# Shaping an antibody Fv against a Roseivirga helix-turn-helix protein

The site on this Roseivirga helix-turn-helix domain-containing protein poses a mixed chemical problem. An acidic stretch runs from a helix into a loop, arginines lie on its flanks, and nonpolar side chains sit in between. A binder has to accommodate all of this within one footprint.

Target sequence: MSKHNSNLNLQIIPEEQFNSRIDKIEGTLSELLEFVKHINKASVIPNMLTSDQVMEALNIKRWKFDQLIADGELEYIRKGRKIYVPEASIKQYFGIK

Starting antibody Fv: VH: EVKLLESGPGLVQPSQTLSLTCTVSGFSLTSYAVSWVRQPPGKGLEWIAAIAGSGRTNYNSALKSRLSINRDTSKSQVFLKMNSLQTEDTAIYFCTRLDGSEEGDYWGPGTMVTVSS VL: DIQMTQSPPSLSASLGDKVTITCQASQDIDTLLAWYQQKPGKAPRQLIRYASTLELGTPSRFSGSGSGRDFSFSISNVASEDIASYYCLQYYPPKTFGAGTKLEIK

This is the structural model for those sequences.
Amino acid sequence: MSKHNSNLNLQIIPEEQFNSRIDKIEGTLSELLEFVKHINKASVIPNMLTSDQVMEALNIKRWKFDQLIADGELEYIRKGRKIYVPEASIKQYFGIK
Amino acid sequence: EVKLLESGPGLVQPSQTLSLTCTVSGFSLTSYAVSWVRQPPGKGLEWIAAIAGSGRTNYNSALKSRLSINRDTSKSQVFLKMNSLQTEDTAIYFCTRLDGSEEGDYWGPGTMVTVSS
Amino acid sequence: DIQMTQSPPSLSASLGDKVTITCQASQDIDTLLAWYQQKPGKAPRQLIRYASTLELGTPSRFSGSGSGRDFSFSISNVASEDIASYYCLQYYPPKTFGAGTKLEIK
């Protein structure tokens, strides 16, 4: 436990008791880690722009935005029906750091 | 007038490396993306790689570990390298300018690559 | 990668028929989809961009529709010169073709 639970400090750990319990904790931990991986991928949104924000920032119309995506000039991250563009990708397109 | 023309070795042996060149004219490589698309005989089209005007690259995920796309913008040439060739890599290889603009797309005539011992 | 499921894989039509080919994307691709025609021994030719916009020189009997994940391509009044294979292509890198549909005239 002390090597395992106190190091994890997952008072975040939702629950359970320990006998075959280590198997339950390992299963729960695996699920938690996968959930955190999904959240961390989704929660890294600062410095991201929506398509509308990119078009406004670059003063371009939708057809040009679509072309930049299709040509691979801009990185994108998809969330449902929306796509987001890293600000760094826009700066790289203009050669700005 | 936009043109693209592929050149390559024709016949290569399994496990060797394929090197293809696309020579373009009528546009700058720094302004447009160029893609490679292949088609095995009697089969469908497969997009495999592209290099954007900025030099940013994208690859078909199934092939990525074997692919490299590069260019020499001063010579208007795009290069495709594919390692560890297998017989199923036998195909016609096209270079293309696949953009969504009103100008439409442009394709080279393709070059046949046969991977055979 | 985004997978494109195209159907049917082959299609036999009489002259003057209307035929419809479909593509389904594994993820939402908005309207970033094109339709291509490839005649035997030739490079493909783009007929439709952005799901529904006809390329210059595309006959008006060709049409496309759809957005999101479900797309259709139709040829009304099929003619003998329409004997070809047809492919959808989704444009979000890495780009992905559908498996193709071979149109034959009976």
């Amino acid at each position: 436990m002390s090597k395992h639970n106190s190091n994890l400090n997952l008072q975040i750990i939702p629950e359970e008791q320990f006998n075959s319990r280590i198997d339950k904790i390992e299963g729960t931990l695996s699920e938690l880690l996968e959930f955190v991986k999904h959240i961390n991928k989704a929660s890294v949104i600062p410095n991201m722009l929506t398509s509308d924000q990119v078009m406004e920032a670059l003063n371009i119309k939708r057809w040009k935005f679509d072309q930049l995506i299709a040509d691979g000039e801009l990185e994108y991250i998809r969330k449902g029906r929306k796509i987001y563009v890293p600000e760094a990708s826009i700066k790289q397109y203009f050669g700005i750091k | 007038e936009v043109k693209l023309l592929e050149s390559g070795p024709g016949l290569v042996q399994p496990s060797q490396t394929l090197s293809l060149t696309c020579t373009v004219s009528g546009f700058s490589l720094t302004s447009y993306a160029v893609s490679w698309v292949r088609q095995p005989p009697g089969k469908g089209l497969e997009w495999i790689a592209a290099i954007a005007g900025s030099g940013r690259t994208n690859y078909n995920s199934a092939l990525k570990s074997r692919l490299s796309i590069n260019r020499d913008t001063s010579k208007s040439q795009v290069f495709l390298k594919m390692n560890s060739l297998q017989t199923e890599d036998t195909a016609i290889y096209f270079c293309t300018r696949l953009d969504g603009s009103e100008e439409g797309d442009y394709w080279g005539p393709g070059t046949m690559v046969t991977v055979s011992s | 990668d985004i997978q494109m499921t195209q159907s049917p894989p082959s299609l036999s039509a009489s002259l003057g028929d209307k035929v419809t080919i479909t593509c389904q994307a594994s993820q939402d691709i908005d309207t970033l989809l094109a339709w291509y025609q490839q005649k035997p021994g030739k490079a493909p030719r783009q007929l439709i961009r952005y799901a529904s916009t006809l390329e210059l020189g595309t006959p008006s009997r060709f049409s496309g529709s759809g957005s999101g994940r479900d797309f259709s391509f139709s040829i009304s009044n099929v003619a003998s010169e329409d004997i070809a294979s047809y492919y959808c292509l989704q444009y979000y890198p890495p780009k992905t073709f559908g498996a193709g549909t071979k149109l034959e005239i009976k």

All structures and binding effects here are computed, and would need experiments to confirm them. Binder residues carry H: or L: for the heavy or light chain, while target residues have no prefix. Numbering is sequential along each chain.

## 1. H:D99G

H:Asp99, in CDR-H3, only grazes Gln67 and Asp71. Engineered into the starting design, H:D99G is predicted to tighten binding. The glycine makes no stable contact, though H:Glu102 now rests against Trp63. Removing a carboxylate near Asp71 probably relieves repulsion. This mutant becomes the working design.

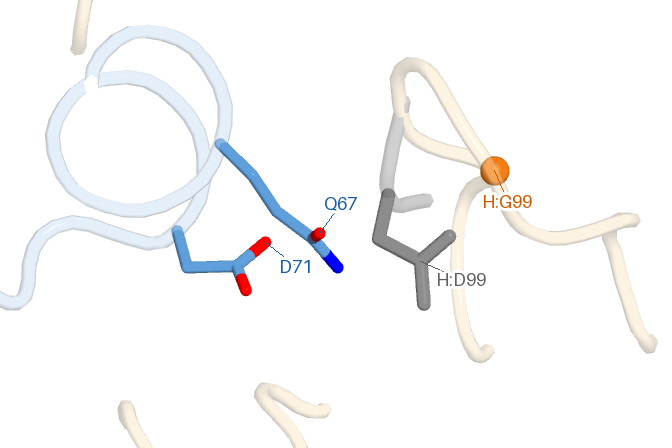
H:D99G near Gln67 and Asp71, with the old side chain gray, the new one orange and target residues blue. Throughout, dashed lines are the polar contacts of just the one model drawn; a bond that most other predictions lack is treated as absent in the text.

## 2. H:E103D

H:Glu103, also in CDR-H3, has no lasting contact with the target. For the H:E103D mutant, predicted affinity stays about level. The shorter acid is equally unengaged, and a new salt bridge elsewhere, from L:Asp28 to Arg81, brings no net benefit. We keep the glutamate.

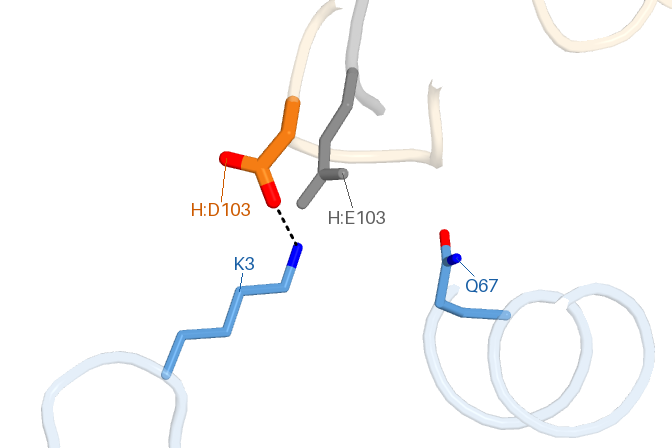
H:E103D, with the target's Lys3 and Gln67.

## 3. L:Y92D

L:Tyr92, in CDR-L3, lies against Ile69, Tyr76, Arg78 and Ile83, and hydrogen-bonds to Arg78. The L:Y92D mutant seems, in the model, to bind less strongly than the working design. Aspartate gains a salt bridge to Arg78 and a hydrogen bond to Tyr76, but abandons the isoleucines. The backbone hydrogen bonds from L:Asp28 to Arg78 and L:Pro93 to Tyr76 also go. Charge pairing apparently cannot replace the ring's packing, so tyrosine stays.

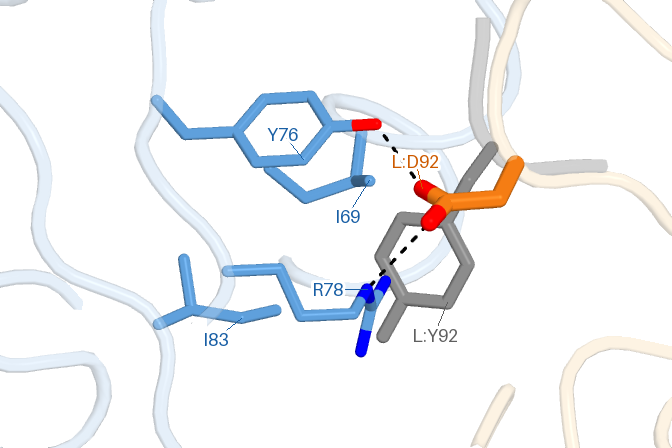
L:Y92D among Ile69, Tyr76, Arg78 and Ile83.

## 4. H:S54Y

H:Ser54, in CDR-H2, hydrogen-bonds to Glu73 through backbone and side chain. When we assess H:S54Y, the computed binding is weaker. Tyrosine keeps the backbone bond and reaches the target's Gln92 and Tyr93, but the side-chain bond is lost, as is the one from L:Tyr92 to Arg78. A short hydroxyl probably suits Glu73 better, and we retain serine.

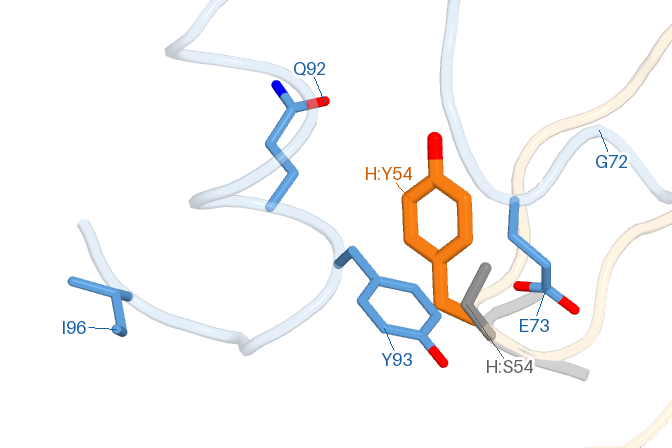
H:S54Y, with Gly72, Glu73, Gln92, Tyr93 and Ile96 of the target.

## 5. H:R56G

H:Arg56, in the same loop, lies along Glu75, forms a salt bridge with it and hydrogen-bonds to the Gly72 backbone. The predicted outcome of H:R56G is a greatly destabilized complex. Glycine holds none of these contacts. Arginine's reach, charge and hydrogen-bond donors seem well matched to this acidic loop, so it remains.

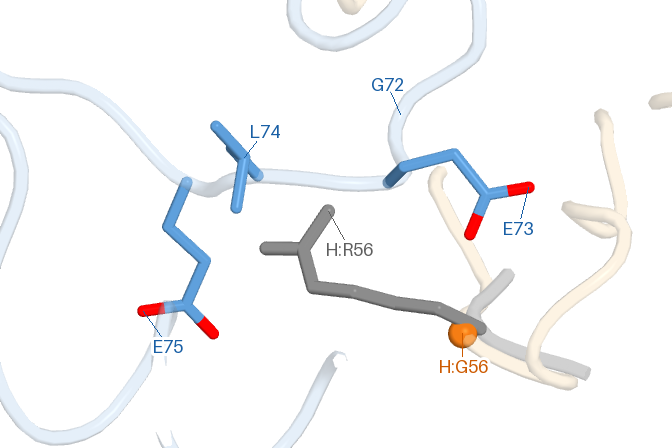
H:R56G beside Gly72, Glu73, Leu74 and Glu75.

## 6. L:Y92P

We return to L:Tyr92, which spans Ile69, Tyr76, Arg78 and Ile83. The L:Y92P mutant is expected to bind less tightly than the working design. Proline still touches Ile69 and Tyr76 but no longer reaches Arg78 or Ile83, and neighbouring L:Pro93 trades Ile69 and Ala70 for Gly72. The small ring probably covers too little of the patch, and we set it aside.

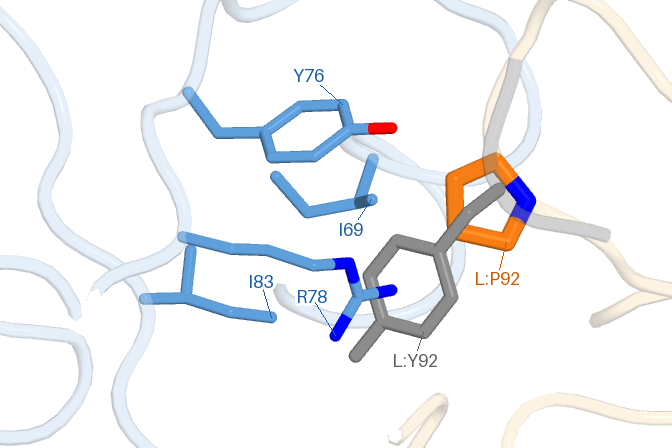
L:Y92P, with Ile69, Tyr76, Arg78 and Ile83.

## 7. L:Y91E

L:Tyr91, in CDR-L3, rests on Ala70 in the target helix. Introduced into the working design, L:Y91E tightens the modelled binding. Glutamate only brushes Ala70, while elsewhere L:Gln27 settles against Arg78 and H:Glu102 leaves Trp63. These contacts do not explain the gain. The mutation is carried forward.

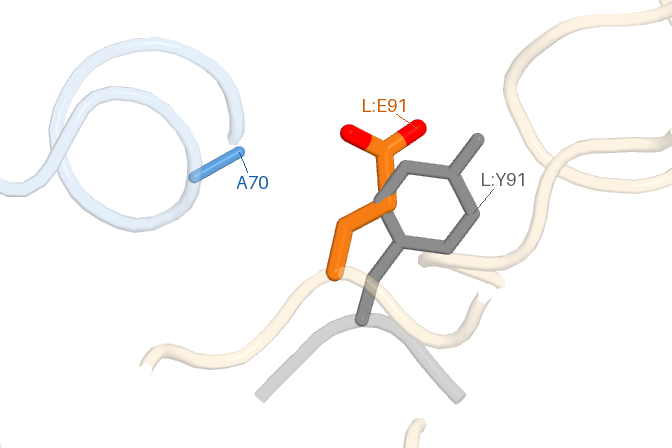
L:Y91E next to Ala70.

## 8. H:E103P

H:Glu103 still makes no steady contact. For H:E103P, computed affinity is about the same as that of the working design. Proline does not engage the target either, although H:Ser101 now touches Trp63 and hydrogen-bonds to its backbone. Position 103 appears tolerant, and we leave it as it was.

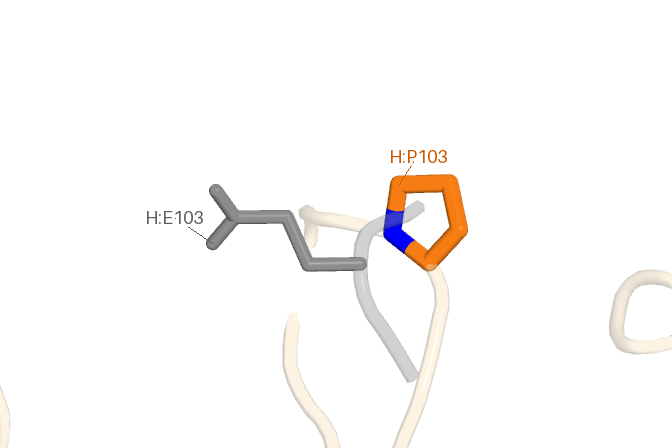
H:E103P, with the old binder laid onto the new pose and no target residue close enough to draw.

## 9. H:G100N

H:Gly100, in CDR-H3, just skims Gln67. It seems from the prediction that H:G100N binds about as strongly as the working design. Asparagine leans on Gln67 and hydrogen-bonds to it and to Asp71. Such bonds may do little more than replace those to water. Glycine stays.

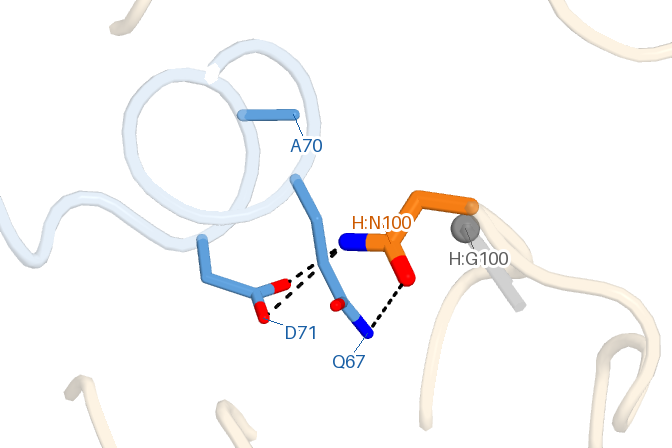
H:G100N near Gln67, Ala70 and Asp71.

## 10. H:E102Y

H:Glu102 has no persistent target contact in the current working design. Assessed for binding, H:E102Y is predicted to roughly match that design. The new ring meets Trp63, but this contact may be too peripheral to matter. We do not adopt it.

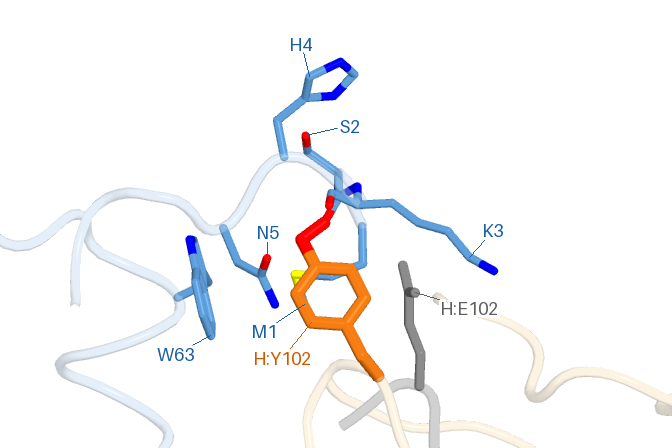
H:E102Y, with the old binder laid onto the new pose, alongside Trp63 and the target's Met1 to Asn5.

## 11. L:D28Y

L:Asp28, in CDR-L1, hydrogen-bonds to Arg78 through its backbone. The computed effect of L:D28Y is to stabilize the complex. Tyrosine preserves that bond and lies against Arg78 and Arg81, while L:Gln27 and L:Tyr92 give up their packing with Arg78. Arginine offers a flat guanidinium and an aliphatic stem, and an aromatic ring plausibly exploits these better than aspartate does. This mutation joins the working design.

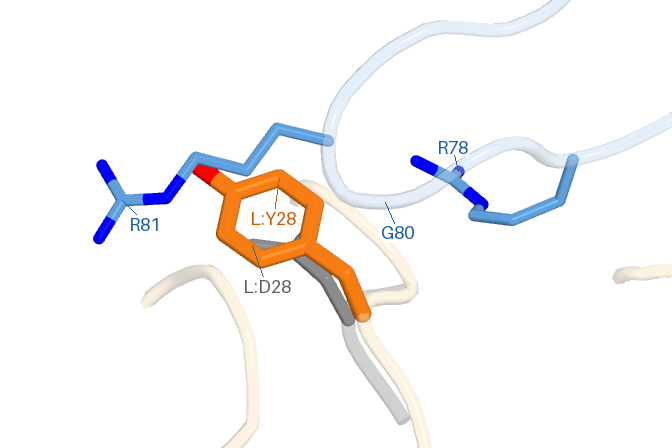
L:D28Y beside Arg78, Gly80 and Arg81.

## 12. L:Y92D

With L:Tyr28 in place, L:Tyr92 contacts Ile69, Tyr76 and Ile83 and still hydrogen-bonds to Arg78. In this background, L:Y92D is predicted to bind far less tightly. Aspartate again pairs with Arg78 and hydrogen-bonds to Tyr76 while leaving the isoleucines. L:Tyr28 loses its packing with Arg78 and picks up Gly80, and L:Pro93 loses its backbone bond to Tyr76. The ring at 92 may therefore help position its neighbours, and we keep it.

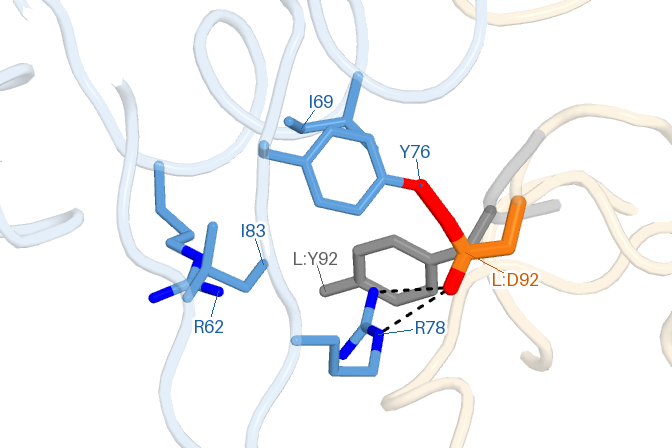
L:Y92D, with Arg62, Ile69, Tyr76, Arg78 and Ile83.

## 13. L:L32F

L:Leu32, in CDR-L1, sits against Asp66. Built into the working design, L:L32F leaves predicted binding essentially unchanged. Phenylalanine extends the contact to Ile69 and Ala70, and H:Ser101 and H:Glu102 engage Trp63. The contacts do not reveal why this added surface earns nothing. Leucine is retained.

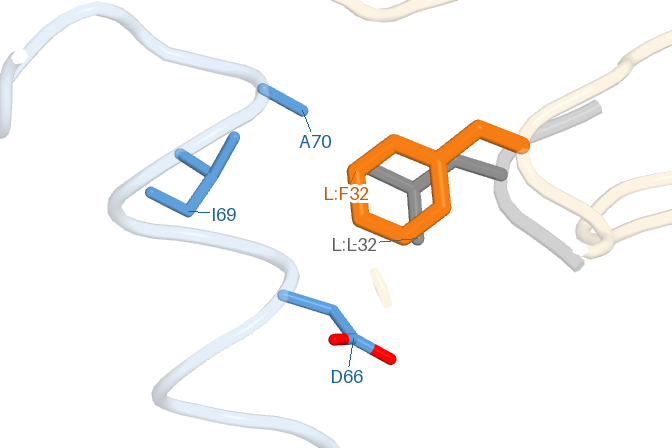
L:L32F against Asp66, Ile69 and Ala70.

## 14. H:S101K

H:Ser101, in CDR-H3, makes only glancing contact with Gln67. For H:S101K, expected affinity holds about level. Lysine hydrogen-bonds to Gln67 through its backbone but forms no salt bridge with Asp71, so its charge seems to go unused. We stay with serine.

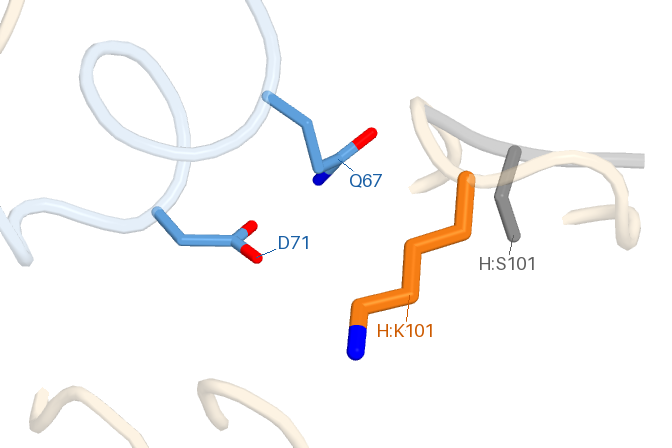
H:S101K near Gln67 and Asp71.

## 15. L:Y92V

L:Tyr92 again starts out against Ile69, Tyr76 and Ile83, with its hydrogen bond to Arg78. The L:Y92V mutant appears in the model to bind far less strongly. Valine touches only Tyr76. Although L:Gln27 engages Arg78, that arginine loses its packing with L:Tyr28 and its salt bridge to L:Asp30. Hydrophobicity alone seems insufficient: like aspartate and proline, valine lacks tyrosine's reach. The mutation is not kept.

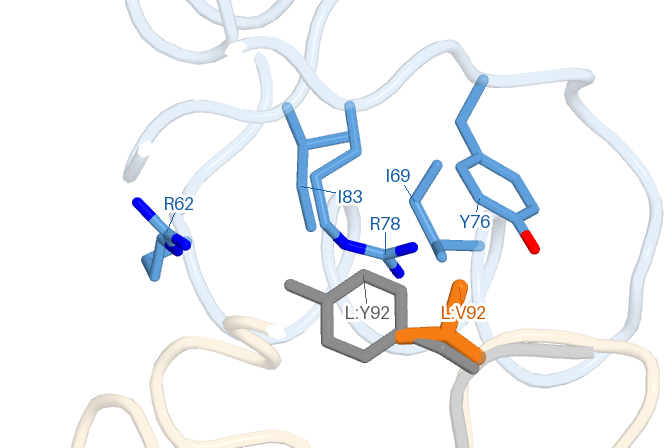
L:Y92V, with Arg62, Ile69, Tyr76, Arg78 and Ile83.

## What this target wants

The best design combines H:D99G, L:Y91E and L:D28Y. It is predicted to bind far better than the starting Fv, with a confidently modelled interface.

Final sequence: VH: EVKLLESGPGLVQPSQTLSLTCTVSGFSLTSYAVSWVRQPPGKGLEWIAAIAGSGRTNYNSALKSRLSINRDTSKSQVFLKMNSLQTEDTAIYFCTRLGGSEEGDYWGPGTMVTVSS VL: DIQMTQSPPSLSASLGDKVTITCQASQYIDTLLAWYQQKPGKAPRQLIRYASTLELGTPSRFSGSGSGRDFSFSISNVASEDIASYYCLQEYPPKTFGAGTKLEIK

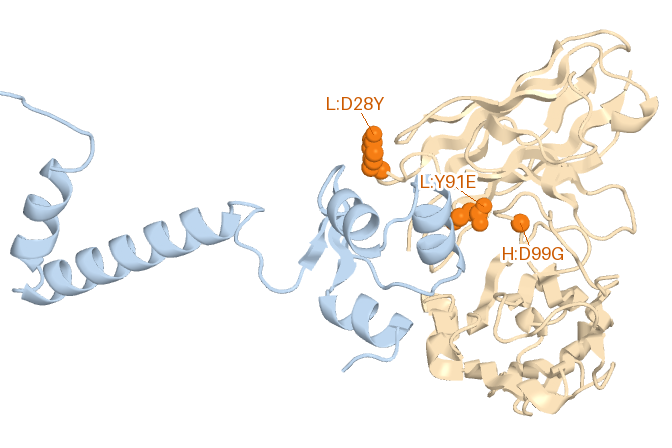
The final complex, with the target pale blue, the binder pale orange and side chains that differ from the start as orange spheres.

At the acidic loop, the predictions favor a long, positive side chain at H:56 for Glu75 and the Gly72 backbone, and a small hydroxyl at H:54 for Glu73. On the light chain, they favor tyrosine at L:92, spanning Ile69, Tyr76 and Ile83 and hydrogen-bonding to Arg78, and another at L:28 against Arg78 and Arg81. L:Asp30, L:Pro93 and L:Lys95 add a salt bridge to Arg78 and hydrogen bonds to Tyr76 and Ala70, though none was varied.

Glycine is preferred to aspartate at H:99, near Asp71, and glutamate to tyrosine at L:91, for reasons that remain unclear. Extra contacts from H:100 to H:102 or from L:32 bring no clear predicted gain. The changes the predictions disfavor are putting a bulky ring at H:54, stripping the side chain from H:56, and shrinking L:Tyr92, even in exchange for a salt bridge.